The target was cytidylate kinase from Actinoplanes toevensis.

Target sequence: MTGPRTVVLNGDLGSGKTTVSVALAERLGVRRVSIGDLYRQMAAEHGMTALQFNLHAELDDKIDHHIDQLQHDIAASGEPLVVDSRLAWHFFRGAYKVHLVTDPLVAARRVLGRPGGPVEQYTSIEDACTQLAARSESERQRFLTRYGADKTRLQNYDLICDTTSASPADIVTRIIECAAAPACFLDPHRVRQTSSTESDGEIVVLHQNPHFFAVCGGLRLDAAVRAGETLIPVQLVNEAEKVP

Starting binder: GEEREEKVREALEAITILLIKTLENLQDYADILQDMVDDKKRGLNLKGAAYIIKFMADDAEYAEHLVKQMIKAVE

All structures, and every verdict on whether a swap helped binding, were computed rather than measured.

The first step was Ile15Lys, at a position in the binder's first helix that had no consistent contact with the target. Predicted binding improved, and the variant became the parent sequence. The lysine formed a hydrogen bond to target Gln193 and a salt bridge with target Asp222. Its long, positively charged side chain probably suited two polar partners that isoleucine could not engage.

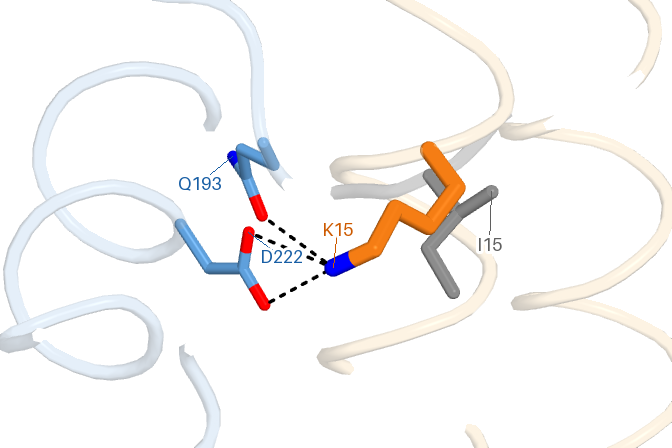
Ile15Lys, with the old side chain in gray, the new one in orange, and target Gln193 and Asp222 in blue. Here and below, any dashes link polar atoms that lie close in one sampled model; the discussion ignores those that don't recur across predictions.

Step two was Glu13Lys+Ala14Tyr+Asp58Glu+Tyr62Trp. Glu13 and Ala14 had rested against target Arg226 and Asp222, respectively. In the second helix, Asp58 had hydrogen-bonded to target Arg192 and His211, and Tyr62 to the backbone of target Gln193. The result was a large predicted loss. The binder sat differently, with Glu58 out of steady contact, Trp62 grazing target Glu241, and Lys13 bonded to the backbone of target Val215. Larger side chains may not have fitted the original arrangement, but no single swap could be blamed.

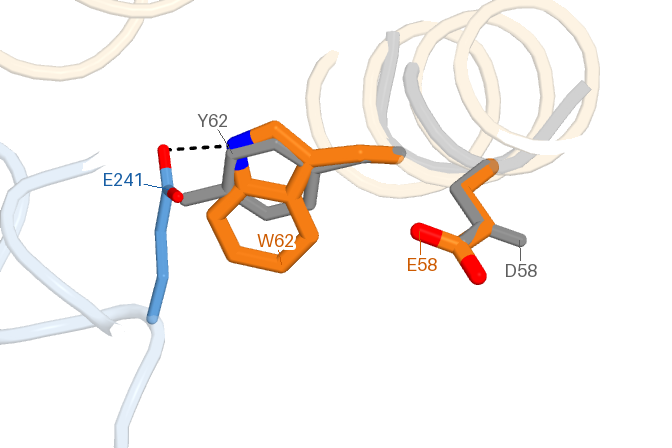
Tyr62Trp and Asp58Glu with target Glu241, the old binder overlaid on the new pose.

Next, Glu10Lys reversed the charge of a first-helix residue that met target Arg226 through packing, a backbone hydrogen bond and a salt bridge. Predicted binding was essentially unchanged, and the swap was not kept. Lysine retained the packing and backbone bond while putting two positive charges close together, which suggested that the salt bridge had been worth little.

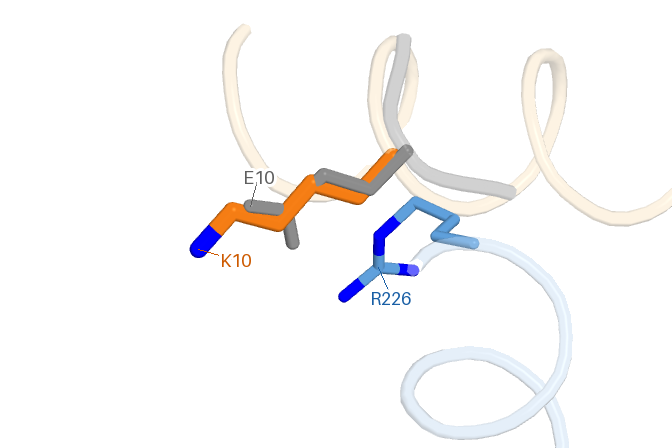
Glu10Lys beside target Arg226.

Step four tried Glu10Lys+Tyr29Glu+His65Phe. Besides Glu10's contacts with target Arg226, Tyr29 had leaned on target Leu105, and His65 on target Thr194. This variant was more likely to bind, by the model, and all three swaps were carried forward. Glu29 still touched Leu105, while Phe65 lay along target loop residues Gln193, Thr194 and Ser195. That broader ring contact was a plausible cause, since Glu10Lys alone had been neutral, but it could not be separated from the effect of Tyr29Glu.

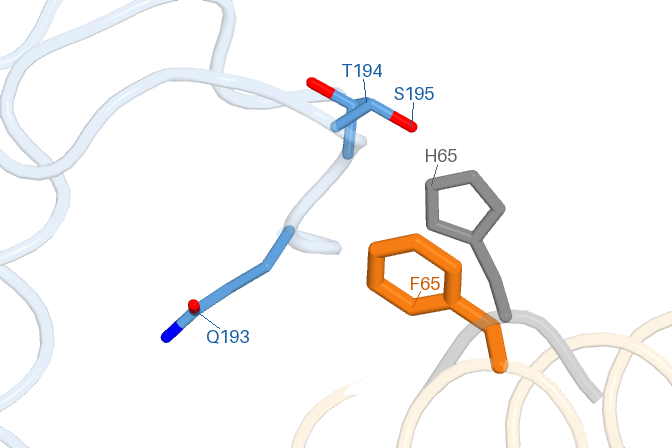
His65Phe with target Gln193, Thr194 and Ser195.

Thr22Ile then changed a first-helix residue with no regular partner on the target. The prediction hardly moved, so the parent sequence stayed. The isoleucine only brushed target Arg192, and binder Lys21 settled against target His189, apparently too little to matter.

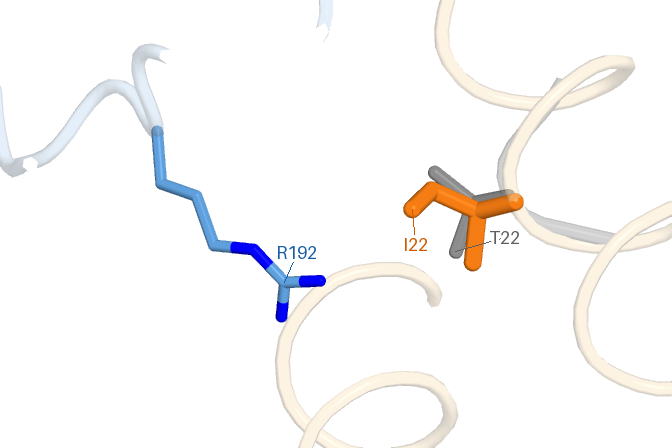
Thr22Ile near target Arg192.

Step six altered the second helix with Tyr51Ala+Phe55Ile+Tyr62Glu+Phe65Trp. On the target, Tyr51 had covered Cys129 and Thr130, Phe55 had met Pro104 and Pro210, and Tyr62 and Phe65 had lined the loop from Arg192 to Ser195. The variant was predicted to bind far worse. It could not be placed reliably, leaving no new contacts to interpret. Removing three aromatic rings and enlarging a fourth probably disrupted too much of the helix's contact surface.

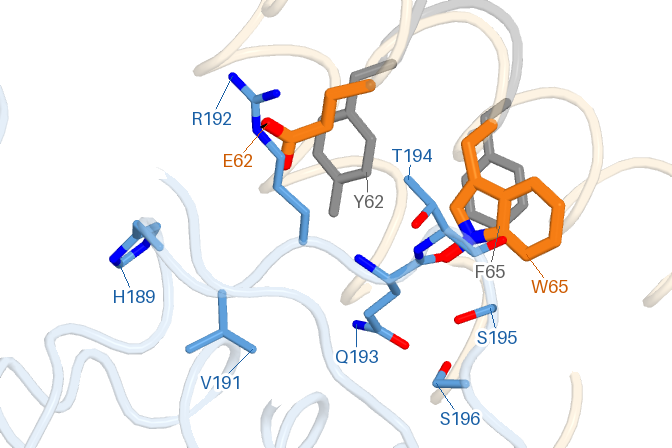
Phe65Trp and Tyr62Glu with target His189 and the stretch from Val191 to Ser196.

Ile32Ala+Arg42Tyr+Phe55Ser followed. Ile32 had packed against target Ile125 and Glu126, Arg42 in the binder's loop had formed a salt bridge with that glutamate, and Phe55 had rested on the two target prolines. Predicted binding fell sharply. Ala32 scarcely reached its old partners, and neither Tyr42 nor Ser55 held a contact. Lost packing and the lost charge pair could both have contributed.

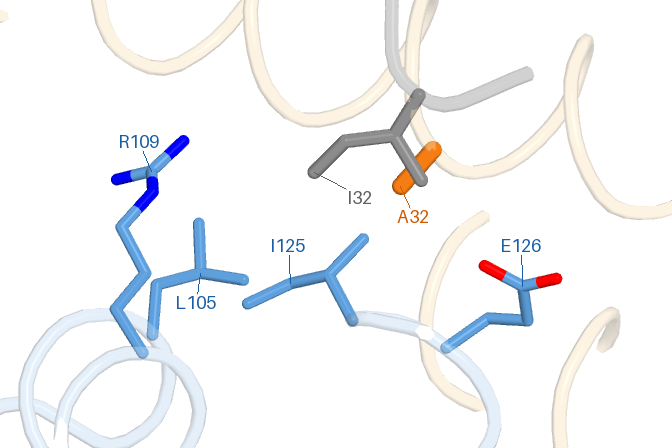
Ile32Ala with target Leu105, Arg109, Ile125 and Glu126.

Step eight was Thr22Ile+Met36Gln+Phe55Arg+Gln69Arg. Thr22 had lacked a steady partner, Met36 had lain against target Glu126, Phe55 had sat on target Pro104 and Pro210, and Gln69 had grazed target Thr194. This gave a predicted gain, and all four swaps entered the parent sequence. Gln36 hydrogen-bonded to Glu126, Arg55 formed a salt bridge with target Asp103 while packing against target Leu105, and Arg69 paired with target Glu198. Ile22, neutral by itself earlier, again only brushed target Arg192. Giving the target's acidic residues complementary partners was the likely benefit, although the step isolated none of them.

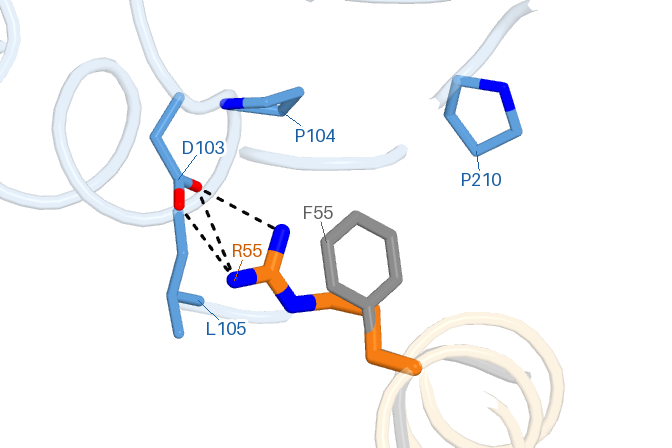
Phe55Arg with target Asp103, Pro104, Leu105 and Pro210.

Then came Ala14Arg+Gly48Ala+Ile52Leu+Asp58Phe. Ala14 had sat against target Asp222, Gly48 had skimmed target Glu126 and Thr130, Ile52 had touched that same glutamate, and Asp58 had bonded to target Arg192 and His211. The variant was much less likely to bind, by the model, and had no dependable bound position. Crowding at binder position 14 or the loss of the aspartate's polar contact might have been responsible.

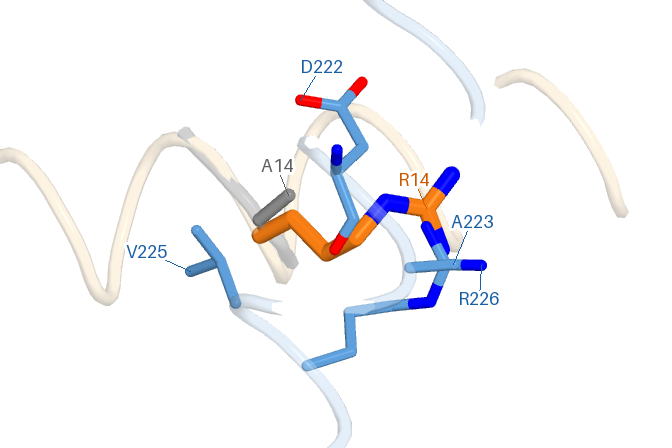
Ala14Arg overlaid on the earlier pose, with target Asp222, Ala223, Val225 and Arg226.

Step ten was Ala11Phe+Lys21Arg+Tyr62Phe. Ala11 had been in marginal contact with target Asp222 and Arg226, and Lys21 had touched target His189. Tyr62 had packed against target Arg192 while bonding to the backbone of target Gln193. Predicted binding was greatly reduced. Phe11 made only glancing contacts, Arg21 stayed on His189, and Phe62 kept the packing but lost the hydrogen bond. The missing hydroxyl was a reasonable suspect, though the added bulk at position 11 could also have hurt.

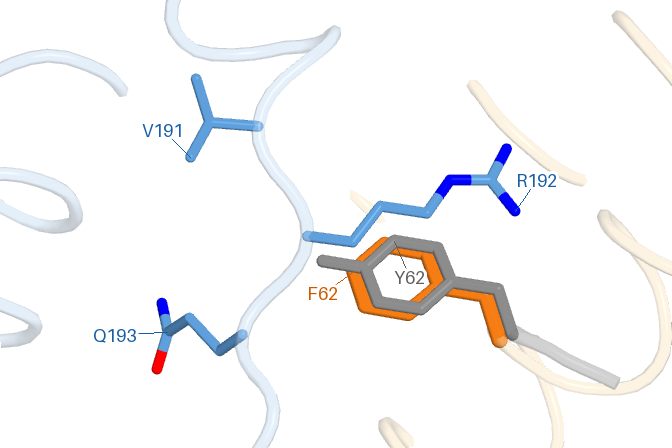
Tyr62Phe with target Val191, Arg192 and Gln193.

Arg55Glu reversed the charge of the residue that paired with target Asp103 and leaned on target Leu105. The variant was predicted to bind worse. Glu55 lost both contacts and only skimmed target Pro210 and His211, and binder Asp58 stopped packing against that histidine. As a lone swap, this supported the idea that a negative charge was a poor match for the area around Asp103.

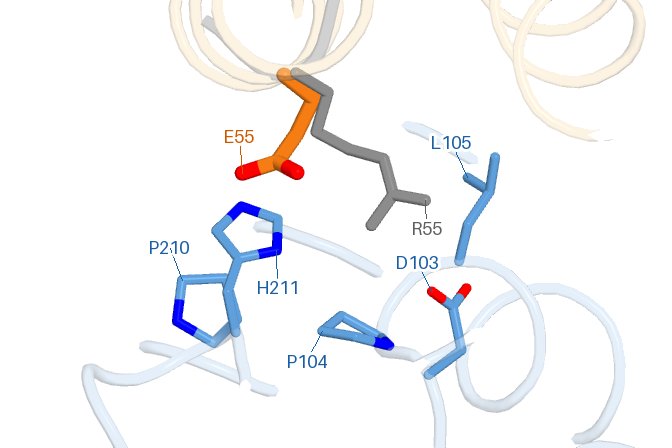
Arg55Glu with target Asp103, Pro104, Leu105, Pro210 and His211.

Step twelve applied Lys10Tyr+Ala11Gly+Asp28Pro to the first helix. Lys10 had packed against target Arg226 and shared a backbone hydrogen bond with it, Ala11 had grazed that residue and target Asp222, and Asp28 had formed a salt bridge with target Arg109. The outcome was a predicted loss. Tyr10 kept only the packing, Pro28 lost the bridge, and binder Asp58 let go of target His211, although binder Glu13 gained a bridge to Arg226. Glycine and proline both tend to destabilize helices, which may have added to the cost.

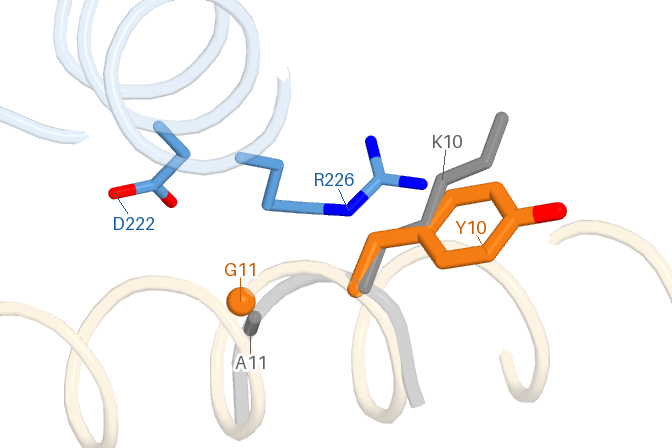
Lys10Tyr and Ala11Gly with target Asp222 and Arg226.

Lys47Arg changed a second-helix residue that only just reached target Thr130. Predicted binding stayed about level, and the parent sequence was retained. Arginine made the same faint contact. The salt bridge from binder Arg42 to target Glu126 disappeared, hinting that it was dispensable in this design.

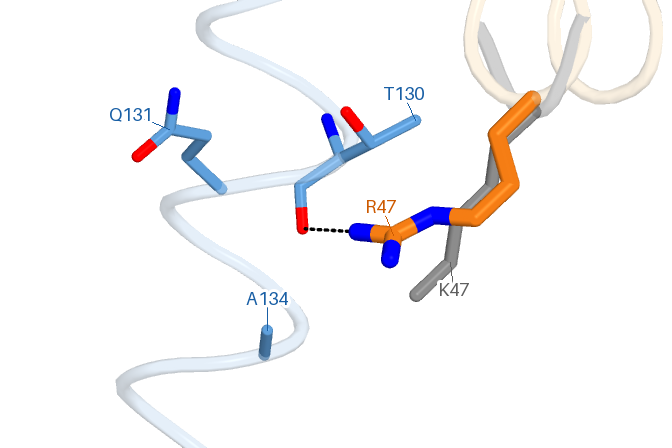
Lys47Arg with target Thr130, Gln131 and Ala134.

Lys47Glu put the opposite charge in place of the same lysine beside target Thr130. There was no real predicted change, and the swap was not adopted. Glutamate packed more closely against the threonine, but this peripheral position seemed indifferent to charge.

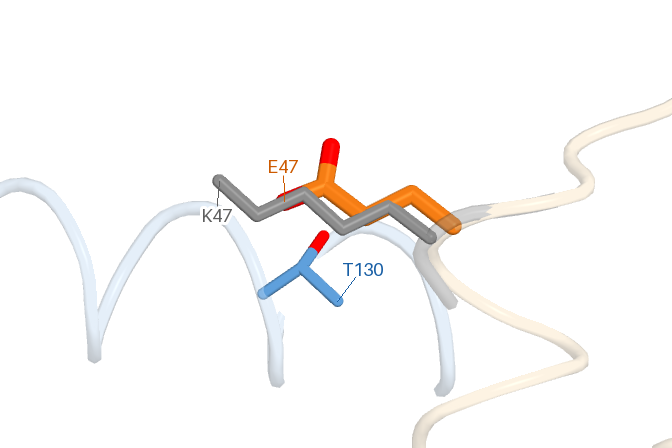
Lys47Glu beside target Thr130.

Step fifteen was Glu13Thr+Asn45Gln+Arg55Gln. Glu13 had touched target Arg226, Asn45 in the binder's loop had brushed target Glu126 and Asp127, and Arg55 had engaged target Asp103 and Leu105. A large predicted loss followed, with no trustworthy placement of the binder. Neutral glutamine could not have kept the Asp103 salt bridge, and threonine is a poorer helix former than glutamate, so several effects may have combined.

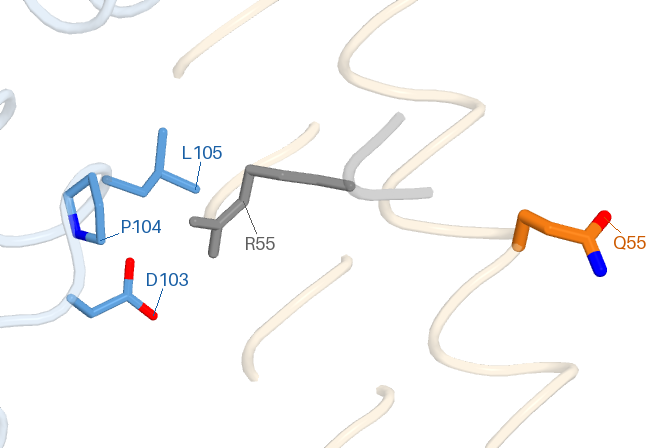
Arg55Gln overlaid on the earlier pose, with target Asp103, Pro104 and Leu105.

Leu18Ile+Lys21Ala+Tyr62Met+Arg69Phe came next. Leu18 had rested on target Val225 and Lys21 on target His189, while Tyr62 had held target Arg192 and Gln193, and Arg69 had paired with target Glu198. The variant was far less likely to bind, by the model, and its position on the target was uncertain. Giving up the tyrosine's hydrogen bond, a salt bridge and some packing together was a plausible explanation.

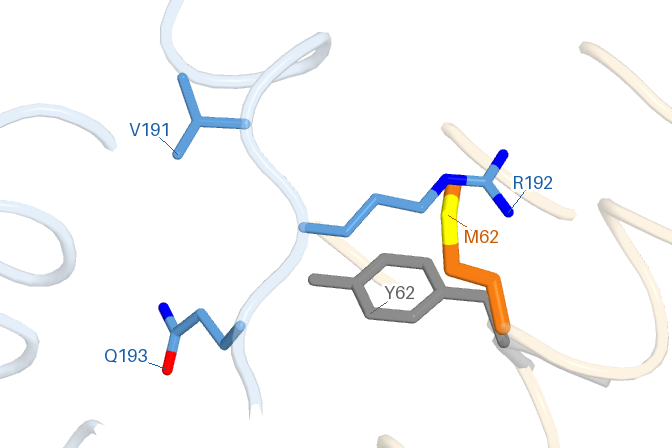
Tyr62Met overlaid on the earlier pose, with target Val191, Arg192 and Gln193.

Lys10Arg exchanged one positive residue for another against target Arg226. Predicted binding was about the same, so lysine stayed. Arginine reproduced the packing and backbone hydrogen bond. Glutamate had made those contacts too, and they probably mattered more here than charge.

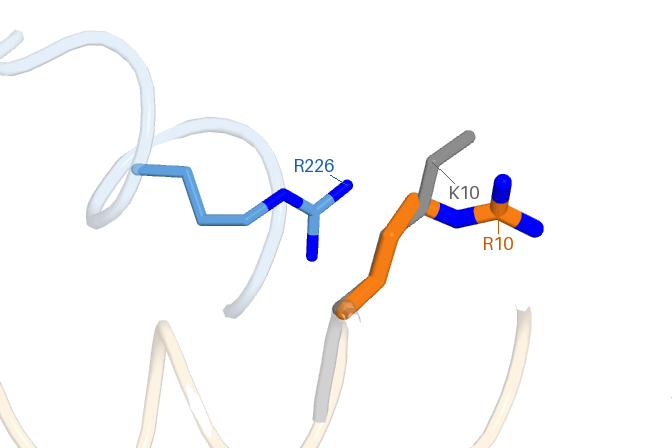
Lys10Arg beside target Arg226.

Glu13Ala shortened another first-helix side chain lying against target Arg226. This brought neither a predicted gain nor a loss, and it was not carried forward. Alanine still touched the arginine, suggesting that the glutamate's acidic tip added little.

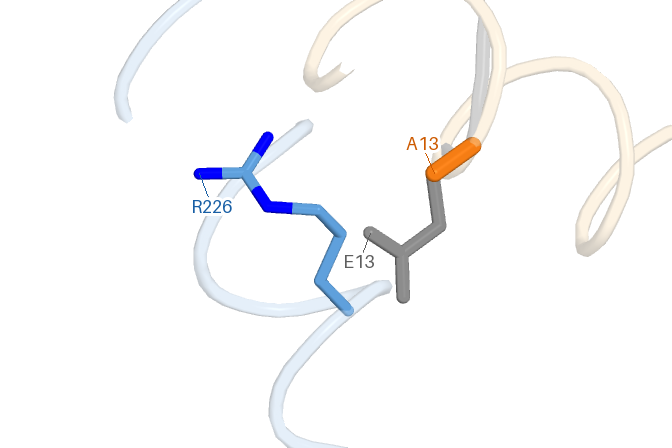
Glu13Ala beside target Arg226.

The best design overall was the parent sequence from step eight, which was predicted to bind far better than the starting binder and had a confidently modelled interface. It carried Glu10Lys+Ile15Lys+Thr22Ile+Tyr29Glu+Met36Gln+Phe55Arg+His65Phe+Gln69Arg.

Final binder: GEEREEKVRKALEAKTILLIKILENLQDEADILQDQVDDKKRGLNLKGAAYIIKRMADDAEYAEFLVKRMIKAVE

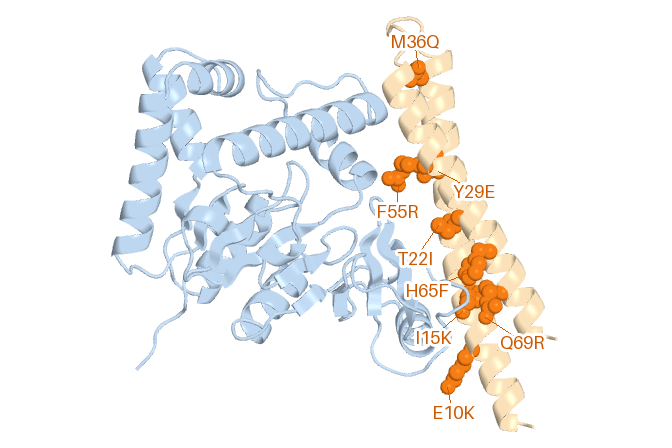
The final complex, with the target in pale blue, the binder in pale orange, and side chains that differ from the start as orange spheres.

The predictions favored a binder that met this target's acidic residues with positive or hydrogen-bonding side chains. Single swaps supported lysine at binder position 15, facing target Asp222, and arginine over glutamate at 55, facing target Asp103. Binder Arg69 near target Glu198 and binder Gln36 near target Glu126 fitted the pattern, though they were favored only as part of a group.

Along the target's Arg192 to Ser195 loop and nearby His211, the favored binder had aspartates at 58 and 59, tyrosine at 62 and phenylalanine at 65. It also kept a small residue at 14, an aspartate at 28 for target Arg109, and hydrophobic packing from 17, 18, 32 and 51, although none of these was tested alone. Positions 10 and 47 tolerated either charge, and 13 accepted alanine. The predictions argued against an acid at 55, and against combinations that replaced binder Asp58 or Tyr62, enlarged Ala14, trimmed large hydrophobic side chains, or put glycine and proline into the first helix.